Engineer: The target is a 4'-phosphopantetheinyl transferase domain-containing protein, or possibly one domain of it: MLGNDIVDLGLAKTQSNWRRRNYLDKIFTAEEKLLITSSQKPDEMVWLLWSMKEAAYKIYNRKTGIRSFAPTSLRCIIHPDTNQTFGEVHIEGHTYFTKSDIYTHYLHTIATAEAVHLNCTHIAIYKAPDHLFDYKSTKPGCVSHHGQFLALVYELQS

The starting design is an 84-residue minibinder: SREERKKKVMERVFKRLQKEFNFDFEPSEEDKKFFEKMYDQFVEDDDDDDDDDDDDDELVSDLVFLMYDWFDAIIFDYYYRKNQ

Predicted starting complex, target first:
């Protein structure tokens, strides 16, 4: 199973006021807030951590059937010395592994239940796709849409 | 009142999400209850601008952003199960 999340960084800047009082406390752990406030690019760190939580949660929800909004219980770890590319999300005793790509205009994170599967994915990202584009018929393992971006992730055949 | 503000805000949030995802089904009552719990957890009593429309615009935007991927997950699961 795959999870993914794409963030249109231009739209996110105008959509979300994460500096609003108590916003970070409702979403992030104390450790994650420290990562955000100590980062040279705190906006990017907010969306990186958020995208990790969302990508991992999509797997957790599909496997367990559990619906909960408790983002502080989705604990993110960014692996040191990976240029913020790799990380983990811990959810109720489960561990999910993430890979993130950060670009000027969007950020995309994938999640898998096993780290080796991060290299067994195909990612297709479309900017301003045609409304007639039938991406659902391609049977992606996960889909994410934000602003002008559509991100599809597929498991590669072995 | 808080309950009236919640109803108005959530109606605006659902309308924007339906437009963003271009879906034509009504979420289940269980799905709606889940999103109402998200509102209650995110909007505290000390956010007391019930009759101030300017604050509601920002709140609607924040909630649309926070609920976006949860709607995507619900839509994906709905259509995935239908094609089983």
């Amino acid at each position: 199973m795959l999870g993914n999340d794409i963030v249109d960084l231009g739209l996110a800047k105008t959509q979300s006021n994460w500096r609003r009082r108590n916003y970070l406390d409702k979403i992030f752990t104390a450790e994650e807030k420290l990562l955000i406030t100590s980062s040279q690019k705190p906006d990017e760190m907010v969306w990186l951590l958020w995208s990790m939580k969302e990508a991992a949660y999509k797997i957790y929800n599909r496997k367990t059937g559990i619906r909960s909004f408790a983002p502080t219980s989705l604990r993110c770890i960014i692996h040191p010395d990976t240029n913020q590319t790799f990380g983990e999300v811990h959810i109720e005793g489960h561990t999910y592994f993430t890979k993130s790509d950060i670009y000027t205009h969007y950020l995309h994170t994938i999640a898998t239940a096993e780290a080796v599967h991060l290299n067994c994915t195909h990612i297709a990202i479309y900017k301003a796709p045609d409304h007639l584009f039938d991406y659902k018929s391609t049977k992606p393992g996960c889909v994410s849409h934000h602003g002008q971006f559509l991100a599809l992730v597929y498991e590669l055949q072995s | 009142s808080r309950e009236e503000r919640k109803k108005k805000v959530m109606e605006r949030v659902f309308k924007r999400l339906q437009k963003e995802f271009n879906f034509d089904f009504e979420p289940s009552e269980e799905d709606k209850k889940f999103f109402e719990k998200m509102y209650d957890q995110f909007v505290e009593d000390d956010d007391d601008d019930d009759d101030d429309d300017d604050d509601d615009d920002e709140l609607v935007s924040d909630l649309v952003f926070l609920m976006y991927d949860w709607f995507d997950a619900i839509i994906f699961d709905y259509y995935y199960r239908k094609n089983q």

Where do they meet?

Analyst: The binder's second helix lies against target Y23, K26 and the R67–F69 loop. Its third helix runs past target N17, R20, W50, E54 and Y57, and the strand residues H145 and H146. Every structure and effect on binding here is computed, not measured.

Engineer: Binder Q41, in helix 2, rests on target F69 and hydrogen-bonds to its backbone. Does Q41Y confer improved recognition of the target?

Analyst: Yes, predicted recognition improves, and this becomes the incumbent. Y41 gives up that bond but lies against target K26, F69 and P71, with backbone-mediated hydrogen bonds to K26. The larger ring probably helps by bridging two parts of the site.

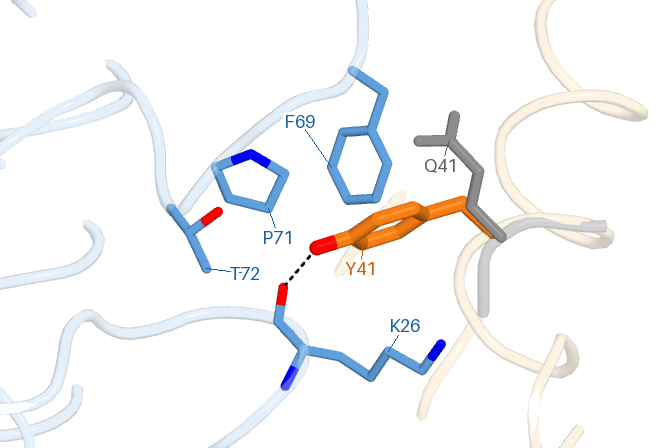
Q41Y, with the old side chain gray, the new one orange, and target K26, F69, P71 and T72 blue. Each close-up shows one of several predicted models, with close polar atoms joined by dashes; only those that persist from model to model count as bonds in the text.

Engineer: In helix 3, binder D69 sits near the target acids D5 and E54, while F76 has no lasting contact. Would D69H+F76Y outcompete the incumbent?

Analyst: Plausibly not; they are predicted to be evenly matched, so neither edit stays. H69 hydrogen-bonds to target D5 and H146, and Y76 to the backbone of target P140. These new contacts leave the tie unexplained.

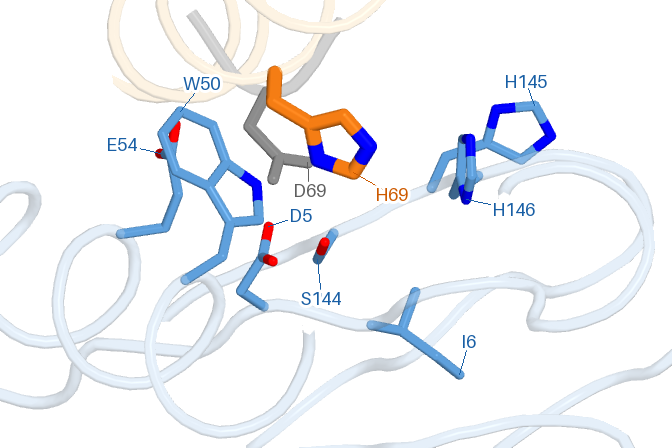
D69H among target D5, W50, E54 and H146.

Engineer: Binder D55, also in helix 3, has no stable target partner. Does D55E+D69H, again removing the acid beside target D5 and E54, impair binding?

Analyst: No, modelled binding is left intact, and the incumbent stands. E55 remains unengaged, while H69 bonds to target D5 and touches W50 and H146. Contact losses nearby may offset any relief from repulsion.

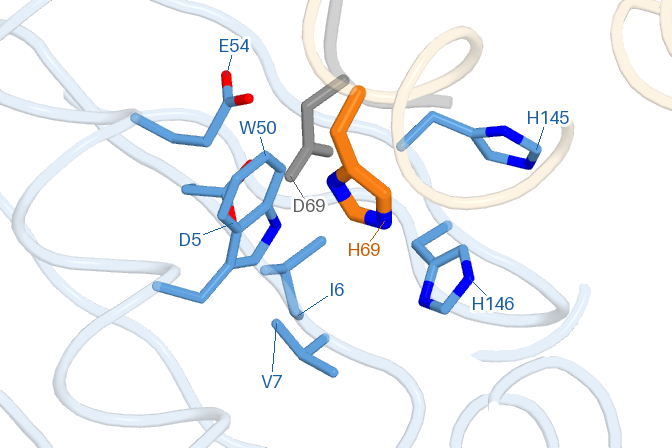
D69H with target D5, W50, E54, H145 and H146.

Engineer: In helix 3, binder D72 hydrogen-bonds to the backbone of target H145, and I74 grazes target R67. Does D72Q+I74F tend to improve or spoil binding?

Analyst: It seems to do neither in the predictions, and is dropped. Q72 keeps that bond and adds one to target S144, and F74 leans on R67. Binder D45 loses its salt bridge to target K26, perhaps cancelling the gains.

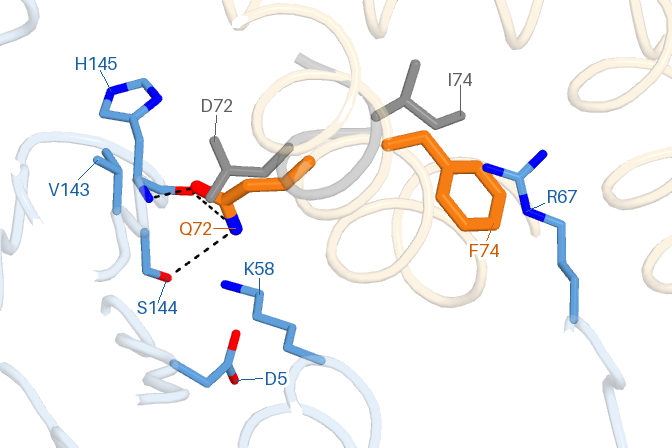
D72Q+I74F near target R67, S144 and H145.

Engineer: Binder Y78, further along helix 3, holds no steady contact. With the edit beside target H145 repeated, would binding be better or worse after D72Q+Y78E?

Analyst: Better, by prediction, and both join Q41Y in the incumbent. Q72 retains the bond to H145, and E78 forms a salt bridge with target R67. That charge pairing is a plausible cause, but neither edit is tried alone, so the credit belongs to the pair.

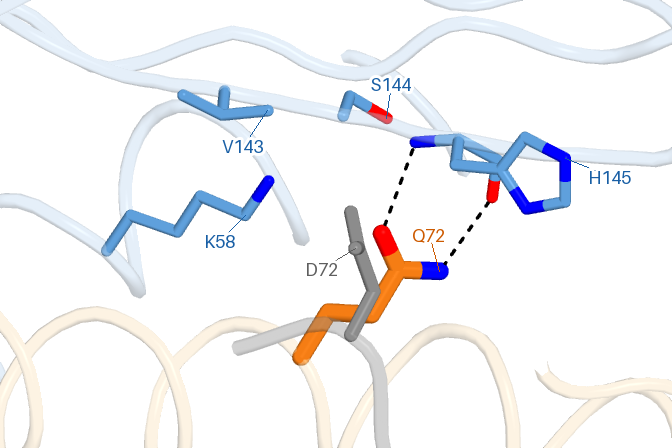
D72Q beside target K58, V143, S144 and H145.

Engineer: Binder D62, in helix 3, forms a salt bridge with target R20, hydrogen-bonds to S16 and the N17 backbone, and touches Y23. Does D62N improve recognition?

Analyst: No, computed recognition is unaffected, so D62 stays. Asparagine loses the salt bridge but keeps the hydrogen bonds, suggesting that shape and polarity matter more here than charge.

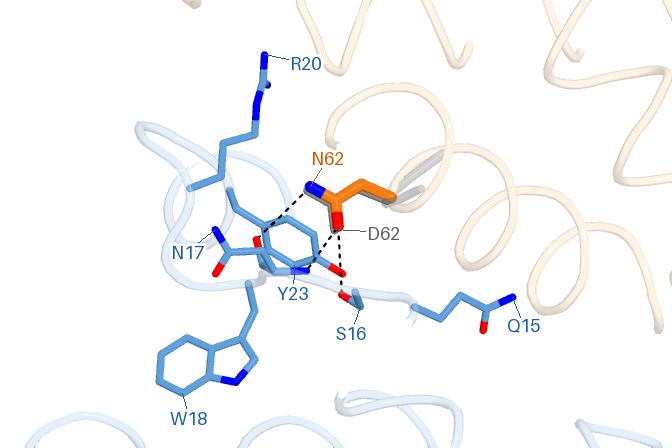
D62N among target S16, N17, R20 and Y23.

Engineer: Binder Y79, late in helix 3, rests against target K136. Would D62N+Y79R, which also removes the acid facing target R20, outcompete the incumbent?

Analyst: Plausibly not; the predictions are level, and the incumbent remains. N62 still bonds to the backbone of target N17, while R79 finds no lasting partner. The K136 contact therefore looks dispensable.

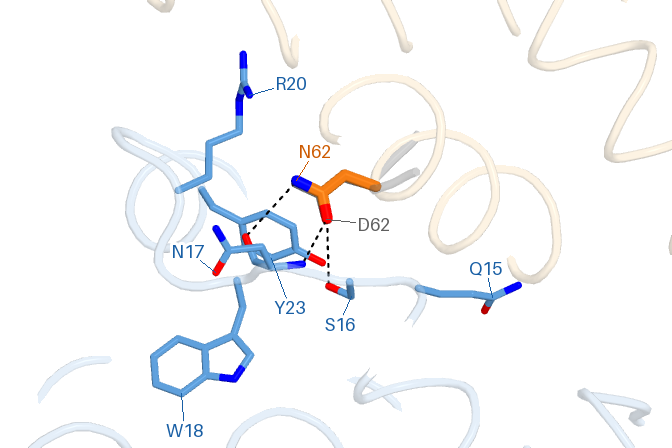
D62N beside target Q15, S16, N17, R20 and Y23.

Engineer: In the incumbent, binder D69 hydrogen-bonds to target W50, still close to D5 and E54. Does D69E impair binding?

Analyst: Yes, predicted binding is impaired, and the edit is discarded. E69 touches W50 but loses the hydrogen bond, and stays near both acids. The longer side chain probably keeps the repulsion while giving up a compensating bond.

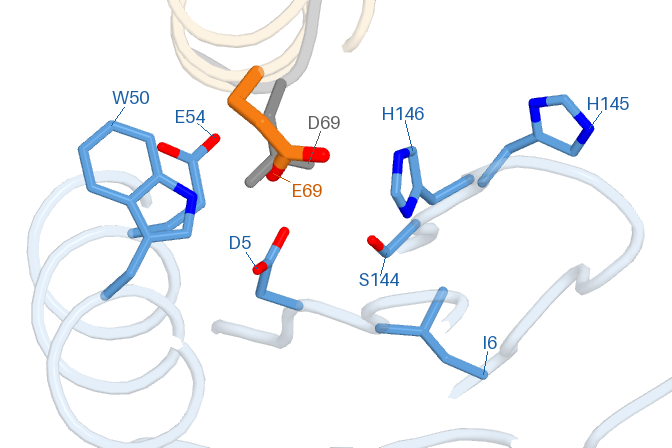
D69E near target D5, W50 and E54.

Engineer: Binder F42, in helix 2, nestles against target R20, Y23, K26 and I27. Tell me whether F42Y tends to improve or spoil binding.

Analyst: It is expected to spoil it, so F42 is retained. Y42 keeps Y23 and K26 but loses R20 and I27. The added hydroxyl may fit poorly in this partly nonpolar patch and displace the ring.

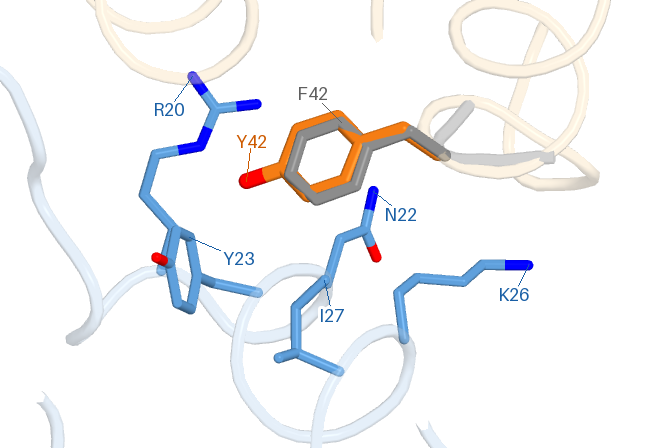
F42Y against target R20, Y23, K26 and I27.

Engineer: The binder's own N22, in a loop, only brushes target H145. Would binding be better or worse after N22E?

Analyst: Neither; predicted binding is similar, and the edit is left out. E22 settles against target L132, a contact that may be too peripheral to matter.

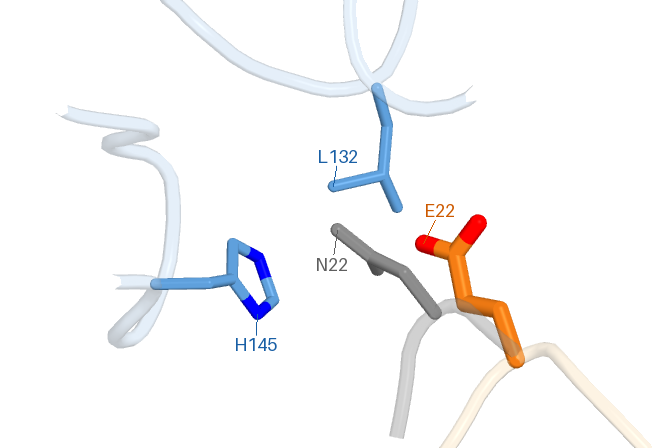
Binder N22E near target L132 and H145.

Engineer: Back to binder D62 and its polar links to target S16, N17 and R20. Does D62Y confer improved recognition?

Analyst: No, modelled recognition becomes far worse, and the incumbent holds. Y62 lies on target S16 and Y23, and its backbone bonds to that of Q15, but the old polar links vanish. Binder E58 also loses target N17. Since asparagine is tolerated, the likely fault is a bulky ring disrupting the hydrogen bonds, more than the missing charge.

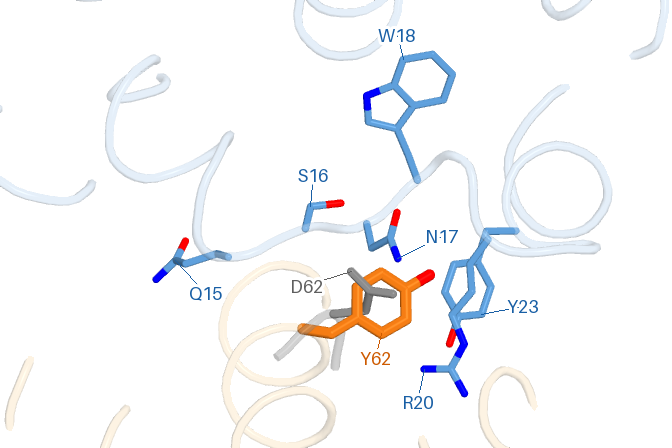
D62Y among target Q15, S16, N17, R20 and Y23.

Engineer: Binder F71, in helix 3, has no persistent target contact. Would F71M outcompete the incumbent?

Analyst: Plausibly not; they look evenly matched in the predictions, and F71 stays. M71 merely skims target R67, so this position probably contributes little to the interface.

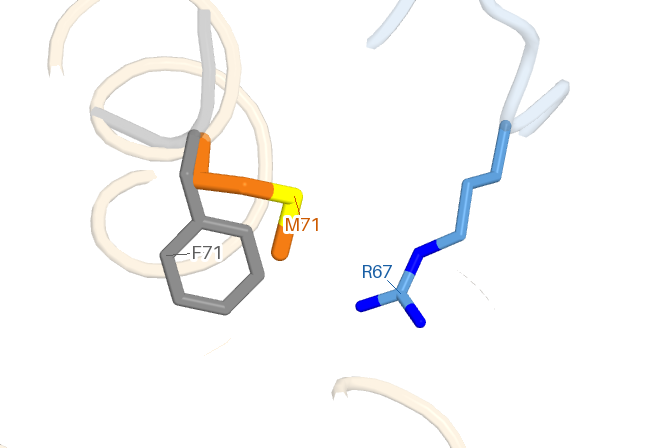
F71M beside target R67.

Engineer: Does D69H alone impair binding, replacing the binder aspartate that bonds to target W50 near D5 and E54?

Analyst: No, computed binding is about the same, and the incumbent is unchanged. H69 hydrogen-bonds to target D5 and contacts W50, E54 and H146. It seems to exchange one workable arrangement for another, with no net reward for removing the charge.

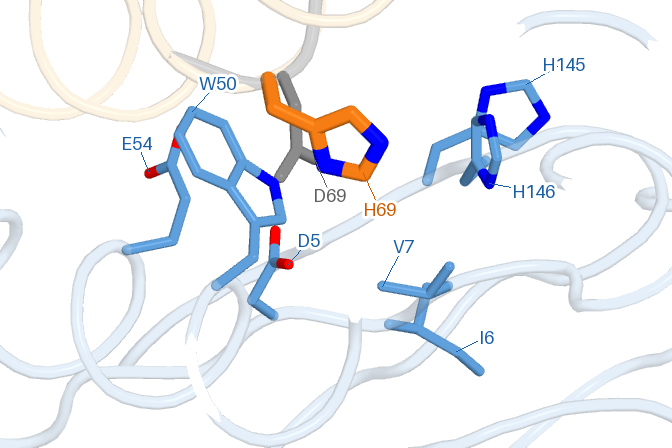
D69H surrounded by target D5, W50, E54 and H146.

Engineer: Binder D77, in helix 3, makes only glancing contact with target N61 and R62. Does D77N tend to improve or spoil binding?

Analyst: It tends to improve predicted binding, and joins the incumbent. N77 hydrogen-bonds to target N61, R62 and the K58 backbone, while binder R81 gains a bond to the N61 backbone. An amide can donate hydrogen bonds as well as accept them, which likely suits this spot better than a carboxylate.

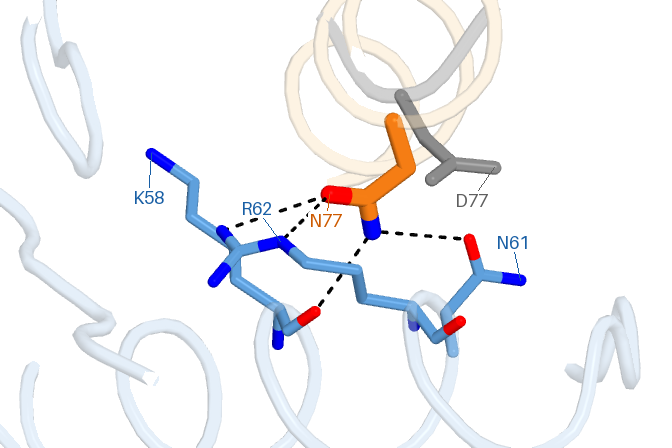
D77N beside target K58, N61 and R62.

Engineer: Binder D55, in helix 3, still has no steady partner. Would binding be better or worse after D55E alone?

Analyst: Neither; it is expected to be similar, so D55 stays. E55 also fails to engage the target, presumably being too distant for the extra length to matter.

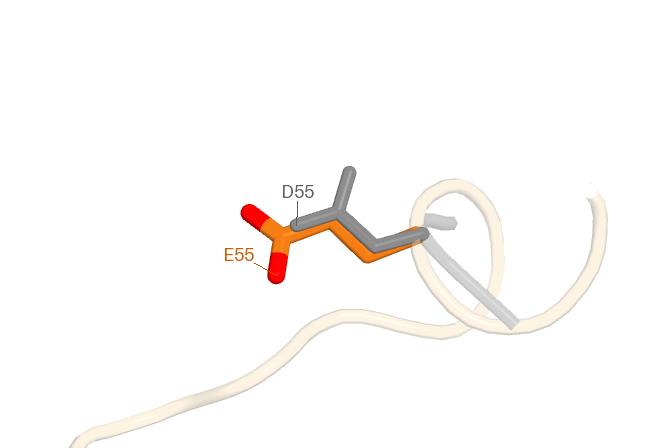
D55E, with no target residue close enough to be drawn.

Engineer: Which design comes out best overall?

Analyst: Q41Y+D72Q+D77N+Y78E, which has a confidently modelled interface and is predicted to bind far better than the start: SREERKKKVMERVFKRLQKEFNFDFEPSEEDKKFFEKMYDYFVEDDDDDDDDDDDDDELVSDLVFLMYDWFQAIIFNEYYRKNQ

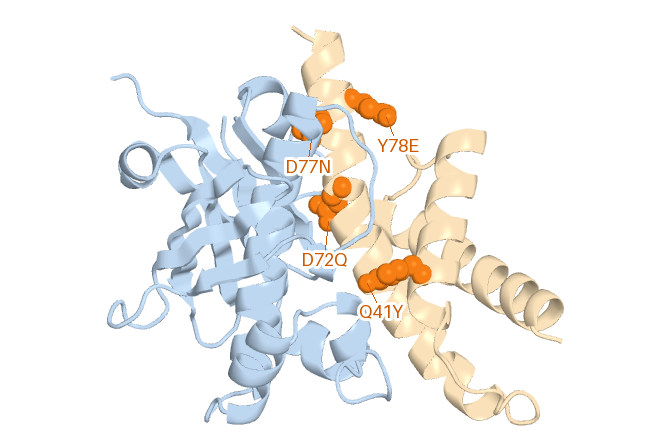
The final complex, with the target pale blue, the binder pale orange and the side chains changed from the start as orange spheres.

Engineer: What does this target want from a binder?

Analyst: The predictions favor a largely aromatic core with well-fitted polar contacts around it. On helix 2, that means tyrosine at 41, spanning target K26, F69 and P71, and phenylalanine at 42, against Y23 and I27. Binder F65, L66 and W70 cover the area around target W50, though no trial tests them.

On helix 3, they favor a small hydrogen-bonding residue at 62, facing target S16 and N17, and asparagine at 77, facing K58, N61 and R62. Glutamine at 72, by target H145, and glutamate at 78, by R67, are favored as a pair. Position 69 accepts aspartate or histidine, and the edits at binder 22, 55 and 71 offer nothing. The predictions argue against a hydroxyl on the ring at 42, a longer acid at 69 and, above all, a bulky tyrosine at 62.